# Designing a minibinder for a NusG-like protein

The target is a NusG-like N-terminal domain-containing protein from Bacteroidales.

Target sequence: MGVDDAVGVPKKNWYVAIVNSRHEKTVGDKLQKINLESYVATQKEMRVWSNGRRKLIDRVVITGVVFVRCTETERRNIVKLPYINRFMVNRTADSGSLNRPVAVINDLEIARLKFMLGQTEHPVEINPTAFRVKDNVRVIRGSLRGLEGEIRENSDGTHTLVVSLSLLGGATVFIEPQDVEKIG

Starting binder sequence: QKYDFDSDTARIALGEAFAKLNRARRDGGFSPAEIEELKRLFREFLGDEKYKDLAQALLRFLQ

Computed backbone of the complex, before any changes:
């Protein structure tokens, strides 16, 4: 709860910094070095090379994005840094709007993403145009137990759990329909 | 340390806490008792490298 952000304490939000692809981790580290909290969405993946070697890597799930938790004043200052291209703005259904505020992600949405990426070994993909398709569900079985989202049936009969990321679309992962229950 | 953080028990406990957060949000927010119960749980997860970043994010949300 942000109820104690009263007199004289500037509010911190998560902003979506757009950076060059393949530089997400480096930018995240640079921001940490200047005492700004950053988050690069990664998922552990076992990679097998052609020579048979196995290596656990941290795959960047959202290419070109670093989340930064800071005040609006701090955001305006760091957008000038050479390794920050811009901050994502809200897109509305009316994209002709003259007033596009900077996108803000709340702490719970970041926690949801961290939970999903840290709990499942199934690849999580970020889909900017994720669609609402069917019922709201809660996972009742497996490593994602407790996570809530929407279930989508794919054209091949498999199922995908879709967790809304507000302005980023949705995070999707394979799910067995028997592992969820309808809510709402 | 209350949980074996390498076990399914810790993962399940965290998932159930997460479900409580989602239900409380839909039902008009959190009571002070719910907030303190969740904070107590998440503080235990701060002690584990696997979960500490998530626990910090969740504790921040509850402040």
């Amino acid at each position: 709860m942000g109820v104690d952000d009263a007199v004289g304490v500037p509010k911190k939000n998560w902003y979506v910094a757009i950076v060059n692809s393949r530089h997400e981790k480096t930018v995240g580290d640079k921001l940490q070095k200047i005492n700004l909290e950053s988050y690069v969405a990664t998922q552990k993946e076992m990679r097998v090379w052609s020579n048979g070697r196995r290596k656990l890597i941290d795959r960047v799930v959202i290419t070109g994005v670093v989340f930064v938790r800071c005040t609006e004043t701090e955001r305006r200052n760091i957008v000038k840094l050479p390794y920050i291209n811009r901050f994502m703005v809200n897109r509305t259904a009316d994209s002709g709007s003259l007033n596009r505020p900077v996108a803000v992600i709340n702490d719970l949405e970041i926690a949801r993403l961290k939970f999903m990426l840290g709990q499942t070994e199934h690849p999580v993909e970020i889909n900017p145009t994720a669609f609402r398709v069917k019922d709201n569900v809660r996972v009742i079985r497996g490593s994602l137990r407790g996570l809530e989202g929407e279930i989508r049936e794919n054209s091949d009969g498999t199922h995908t759990l879709v967790v809304s990321l507000s302005l980023l679309g949705g995070a999707t992962v394979f799910i067995e329909p028997q592992d969820v229950e309808k809510i709402g | 340390q209350k949980y074996d953080f390498d076990s399914d028990t810790a993962r399940i406990a965290l998932g159930e806490a997460f479900a409580k957060l989602n239900r409380a949000r839909r039902d008009g927010g959190f009571s002070p008792a719910e907030i303190e119960e969740l904070k107590r749980l998440f503080r235990e997860f701060l002690g584990d490298e696997k979960y500490k970043d998530l626990a910090q994010a969740l504790l921040r949300f509850l402040q």

All structures and outcomes here were predicted by a structural model, and none was verified by measurement.

## Helices 3 and 2 of the binder

The first design changed A to I at position 57, in helix 3 of a starting binder that could not be placed reliably on the target. In simulations of the complex, the variant was predicted to bind more favorably than the start. I57 rested against target D107 and K114, suggesting that the larger hydrocarbon reached surface that alanine could not. This became the running best.

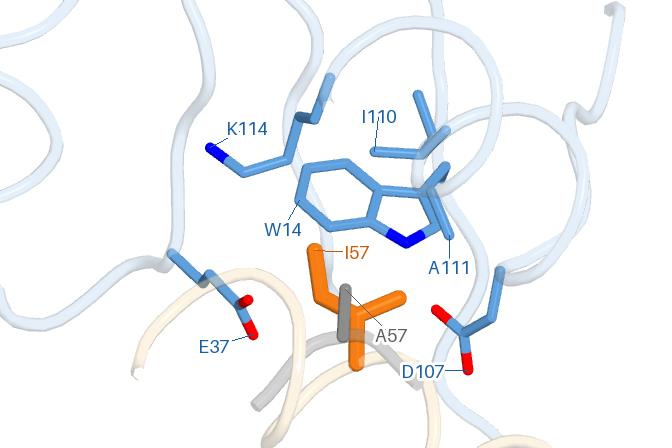
A to I at position 57, with the old side chain gray, the new one orange and target W14, E37, D107, I110, A111 and K114 blue. In every panel, a dashed line is a polar contact in that particular model; the text counts only contacts that most of the models share.

Next came E to Q at position 44, a helix 2 site without lasting target contact. Here the mutation kept predicted binding about steady. Q44 also stayed off the target, so this charge probably mattered little. The mutation was not kept.

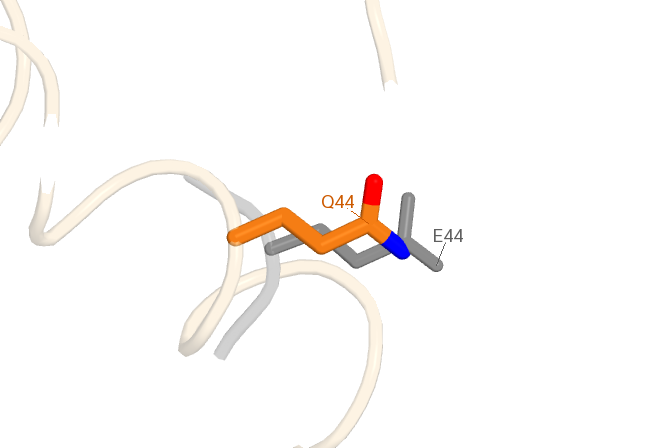
E to Q at position 44, with no target residue close enough to draw.

## The face against target A111, F115 and R145

Helix 1 received I to V at position 12, E to Q at position 16 and F to K at position 18. I12 had touched target R145, E16 had formed a salt bridge with it, and F18 had nestled among target L108, A111, R112 and F115. The mutations yielded a binder predicted to grip far less firmly than the running best. It had no dependable placement, perhaps because lysine brought positive charge into a largely nonpolar patch beside an arginine.

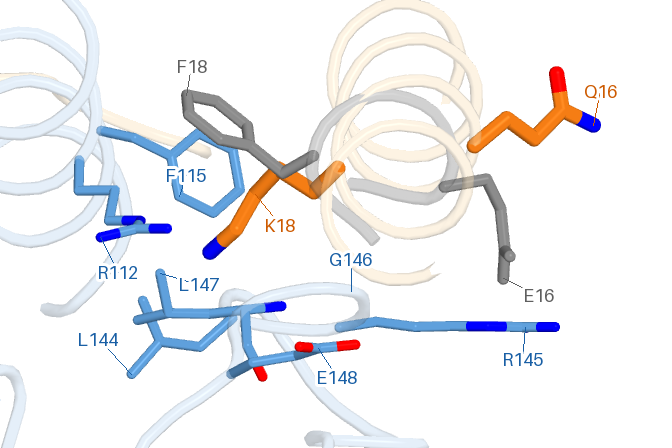
F to K at position 18 and E to Q at position 16, overlaid on the earlier pose near target R112, F115 and R145.

Another design combined I to D at position 12 and E to Q at position 16, both contacts of target R145, with L to R at position 58, which had touched target A111. Compared with the running best, this was predicted to reduce affinity sharply. No clear binding arrangement emerged. Burying arginine or losing the salt bridge could each have contributed.

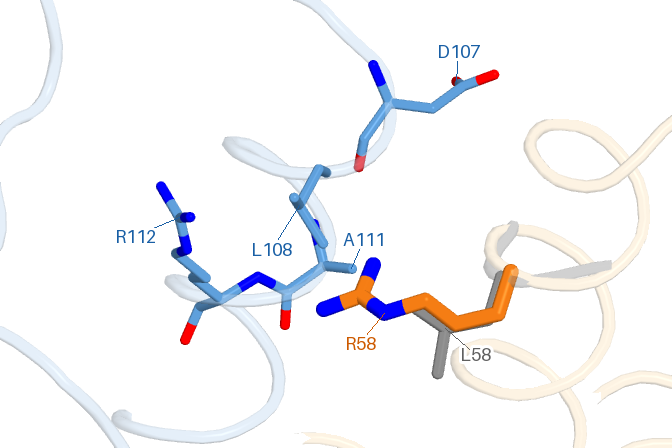
L to R at position 58, overlaid on the earlier pose near target A111 and R112.

F to Y at position 18 came with L to M at position 54 and R to Y at position 60. F18 and L54 had shared target A111 and F115, while R60 had formed salt bridges with target E37 and D107. In simulations, the variant was predicted to bind less favorably than the running best. Its placement was uncertain, plausibly because neutral tyrosine could not replace arginine's charge pairing.

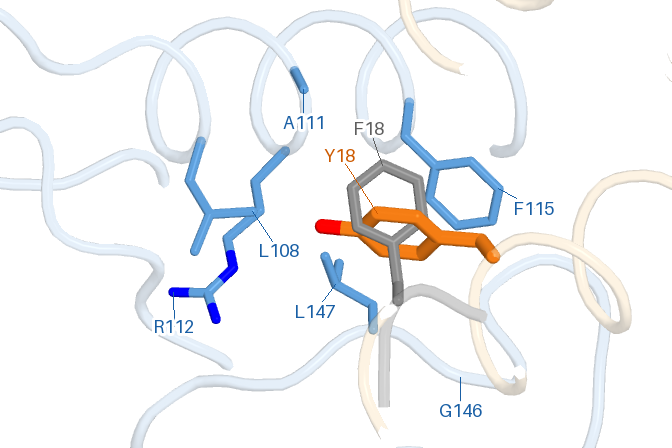
F to Y at position 18, near target L108, A111, R112 and F115.

The next mutations were E to D at position 16, Y to F at position 51 and F to Y at position 61. E16 had paired with target R145, loop residue Y51 had grazed target Q119, and F61 had lain against target D107 and L108. Here predicted binding held about level, and the running best stood. D16 kept the salt bridge despite being shorter, Y61 touched only target L108, and binder L21 lost contact with that leucine. Largely conserved chemistry may explain the tie.

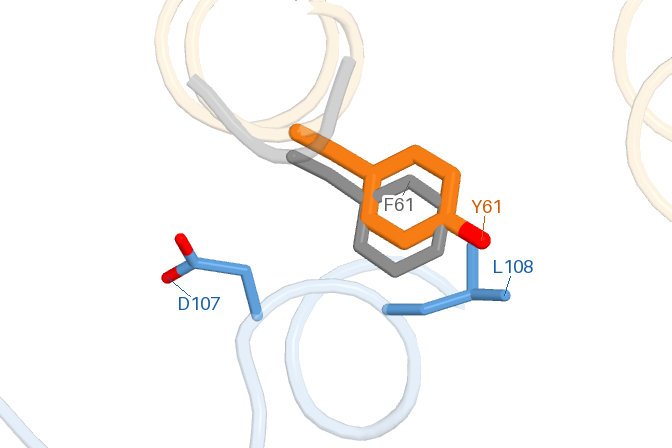
F to Y at position 61, beside target D107 and L108.

E to D at position 16 and F to Y at position 61 were tried again, from the same contacts, now with F to I at position 45, which lay off the interface in helix 2. This yielded a binder expected to grip much more firmly than the running best. D16 held target R145, and Y61 met target D107 and L108. Binder R11 gained packing on target F115 and hydrogen bonds to the backbones of F115 and S143, while binder I12 and L21 lost contacts.

I45 made no lasting target contact. The contrast with the previous design points to this isoleucine, perhaps acting through helix packing, or to retaining Y51. All three mutations were carried forward.

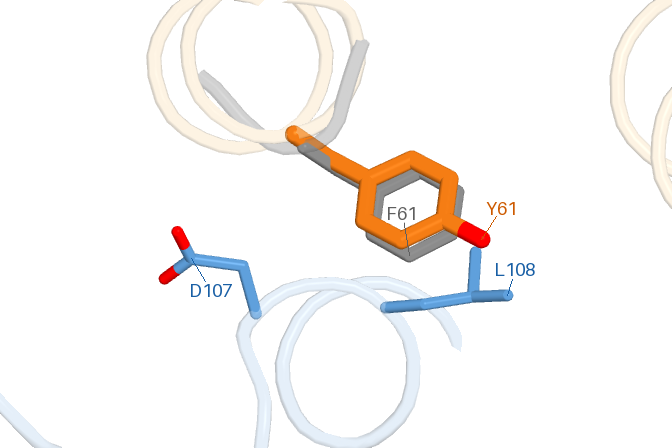
F to Y at position 61, with target D107 and L108.

Then came L to Q at position 41, L to I at position 54 and L to I at position 59. Only L54 had engaged the target, at A111, K114 and F115. The set was predicted to enhance affinity over the running best. I54 retained K114 and F115, while Q41 and I59 stayed off the target. Binder N22 gained a hydrogen bond to target E148, and binder R11 lost its bonds to the target backbone. The helices may have settled differently, but the contacts offer no clear explanation. All three were kept.

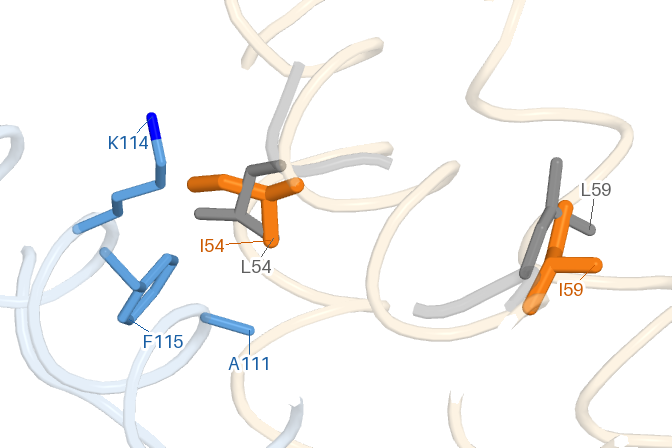
L to I at positions 54 and 59, with target A111, K114 and F115.

## The charged edges around target E148 and E37

R to I at position 26 was joined by Y to F at position 51 and L to E at position 58. R26 had paired with target E148, Y51 had touched target F115 and hydrogen-bonded to Q119, and L58 had covered target A111. In simulations, the variant's computed binding was far less favorable than that of the running best. It could not be positioned reliably. Likely costs included the missing salt bridge and an acid facing nonpolar surface.

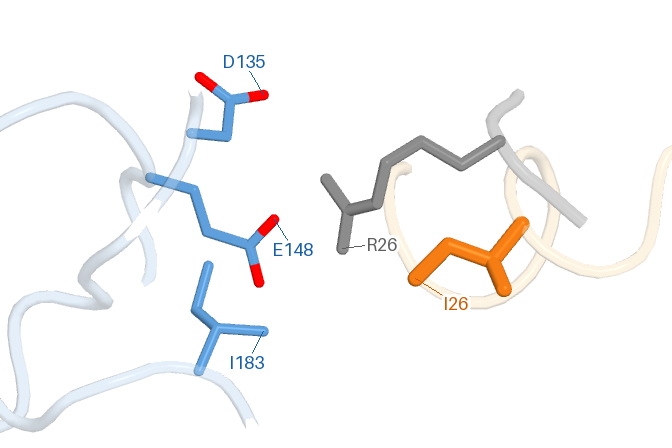
R to I at position 26, overlaid on the earlier pose near target D135, E148 and I183.

The following design made G to V at position 15, R to E at position 25 and R to Y at position 60. G15 had skimmed target F115 and R145 through L147, R25 had sat near positive target R112, and R60 had bridged target E37 and D107. Here the mutations greatly lowered predicted binding. V15 pressed on target F115 and G146, E25 grazed target L108, and Y60 hydrogen-bonded to target E37. Salt bridges disappeared at binder positions 16, 26 and 60, so valine may have displaced helix 1 while tyrosine weakened helix 3's hold.

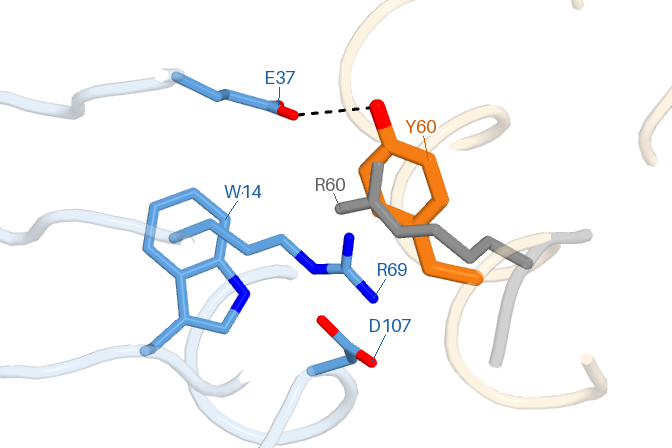
R to Y at position 60, near target W14, E37, R69 and D107.

N to D at position 22 was tested alone. The asparagine had hydrogen-bonded to target D135 and E148. The mutation yielded a binder modelled as gripping more firmly than the running best. D22 traded those bonds for a salt bridge with target R112, an attraction that apparently outweighed sitting near the negative E148. It was carried forward.

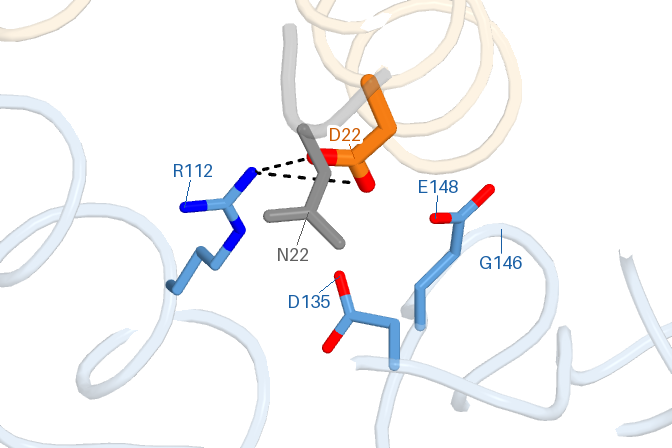
N to D at position 22, among target R112, D135, G146 and E148.

## Along the target helix from D107 to F115

F to M at position 18 was combined with R to K at position 25 and Y to F at position 51. F18 had contacted target L108, A111, R112, F115 and L147, R25 had paired with target D135, and Y51 had leaned on target F115. Compared with the running best, this was predicted to reduce affinity greatly. M18 missed L108 and L147, and K25 lost the salt bridge, although F51 added target Q119. Flexible methionine probably filled the patch less fully than a ring.

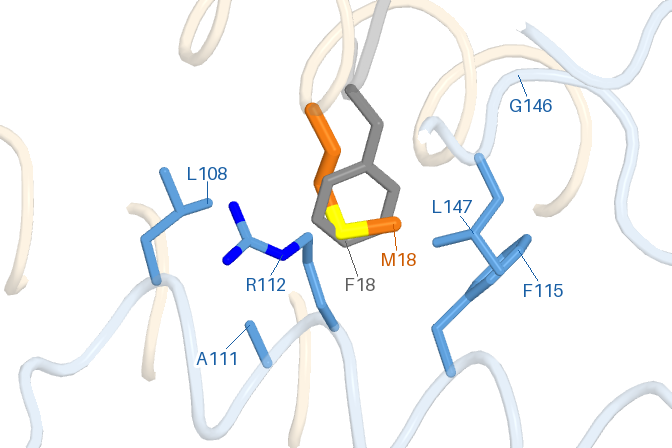
F to M at position 18, near target L108, F115 and L147.

A related design repeated F to M at position 18 and Y to F at position 51, both contacts of target F115, adding R to T at position 43, away from the interface. In simulations, it was predicted to bind much less favorably than the running best. M18 again missed target L108 and L147, F51 exchanged target F115 for Q119, and T43 stayed off the target. With R25 unchanged, suspicion fell more heavily on methionine, though it was never tested alone.

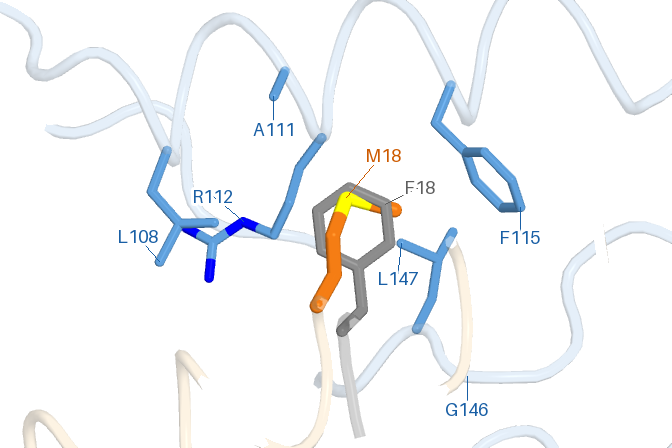
F to M at position 18, with target L108, A111, R112, F115 and L147.

Next were R to F at position 25, R to Q at position 26 and R to N at position 60. R25 had paired with target D135, R26 with target E148, and R60 with target E37 and D107. Here predicted binding fell steeply. F25 and Q26 made no lasting contact, and N60 only brushed target R69 and D107. Each arginine had also sat near positive target charge, but its salt bridging seemingly outweighed that repulsion.

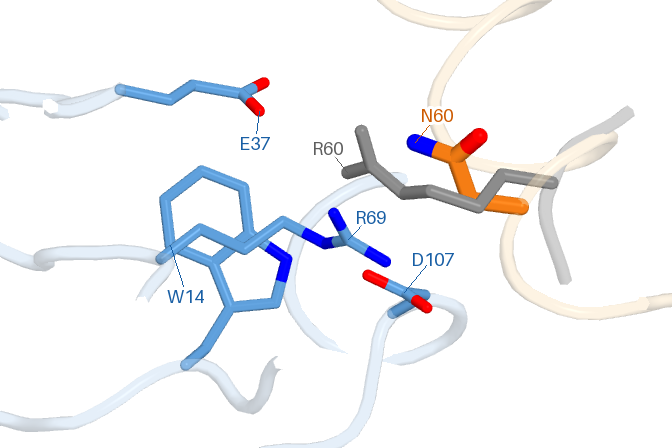
R to N at position 60, near target E37, R69 and D107.

R to S at position 25 accompanied Y to F at position 51 and Y to L at position 61. R25 had engaged target D135, Y51 target F115, and Y61 target D107 and L108. The resulting binder was expected to grip far less firmly than the running best. S25 left the target, F51 touched F115 and Q119, and L61 kept only L108. The lost charge pair and smaller packing surface were plausible causes.

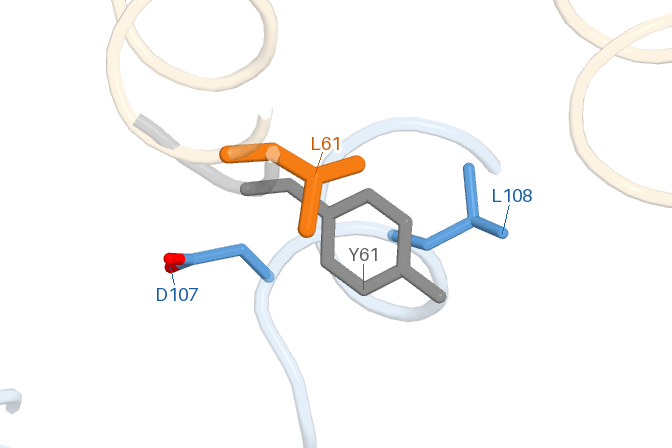
Y to L at position 61, beside target D107 and L108.

Another design made R to Y at position 25, I to L at position 54 and R to A at position 60. I54 had rested on target K114 and F115, and both arginines had paired with target acids. This was predicted to reduce affinity severely relative to the running best. No trustworthy placement emerged. Earlier designs had docked with L54, making the missing arginines the likelier cause.

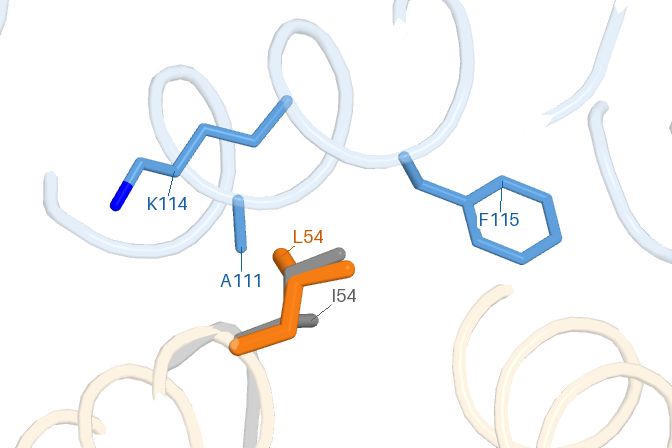
I to L at position 54, near target A111, K114 and F115.

Helix 3 received D to S at position 53, I to S at position 57 and R to A at position 60. D53 had grazed target K114, I57 had covered target D107 and K114, and R60 had bridged target E37 and D107. In simulations, the variant was predicted to bind far less favorably than the running best. Both serines hydrogen-bonded to K114, and A60 touched D107, apparently too little to replace the hydrophobic bulk and salt bridges.

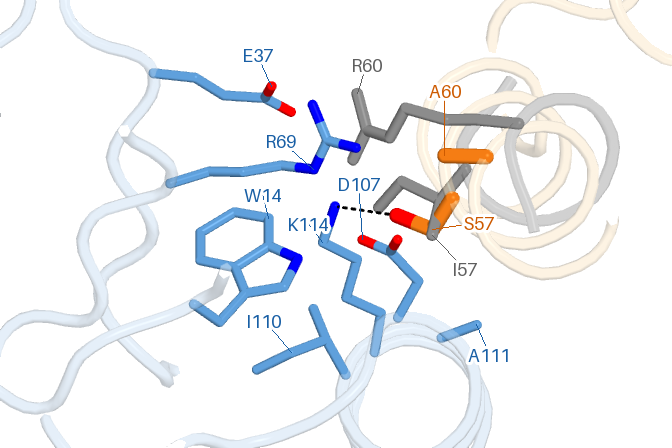
I to S at position 57 and R to A at position 60, near target E37, D107 and K114.

## The whole interface

The best design overall was the one that added N to D at position 22, and its predicted binding was far better than the start's. It also carried D16, Q41, I45, I54, I57, I59 and Y61.

Final sequence: QKYDFDSDTARIALGDAFAKLDRARRDGGFSPAEIEELKRQFREILGDEKYKDIAQILIRYLQ

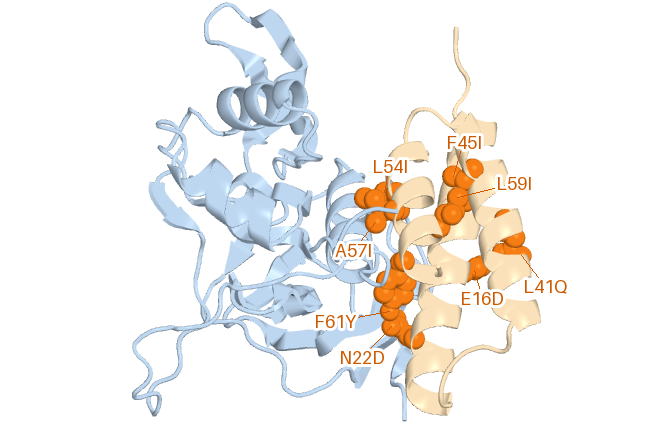
The final complex, with the target pale blue, the binder pale orange and side chains that differ from the start as orange spheres.

The predictions favored a nonpolar center against the target helix from D107 to F115: phenylalanine at binder position 18, branched hydrocarbons at 54, 57 and 58, and an aromatic ring at 61. Around it they favored complementary charges, with binder acids at 16 and 22 for target R145 and R112, and binder arginines at 25 for target D135, at 26 for target E148, and at 60 for target E37 and D107. Among these, only I57 and D22 were supported by single mutations.

The predictions disfavored combinations that put charge at binder positions 18 or 58, replaced F18, enlarged G15, or traded those arginines for other side chains, even when new hydrogen bonds formed.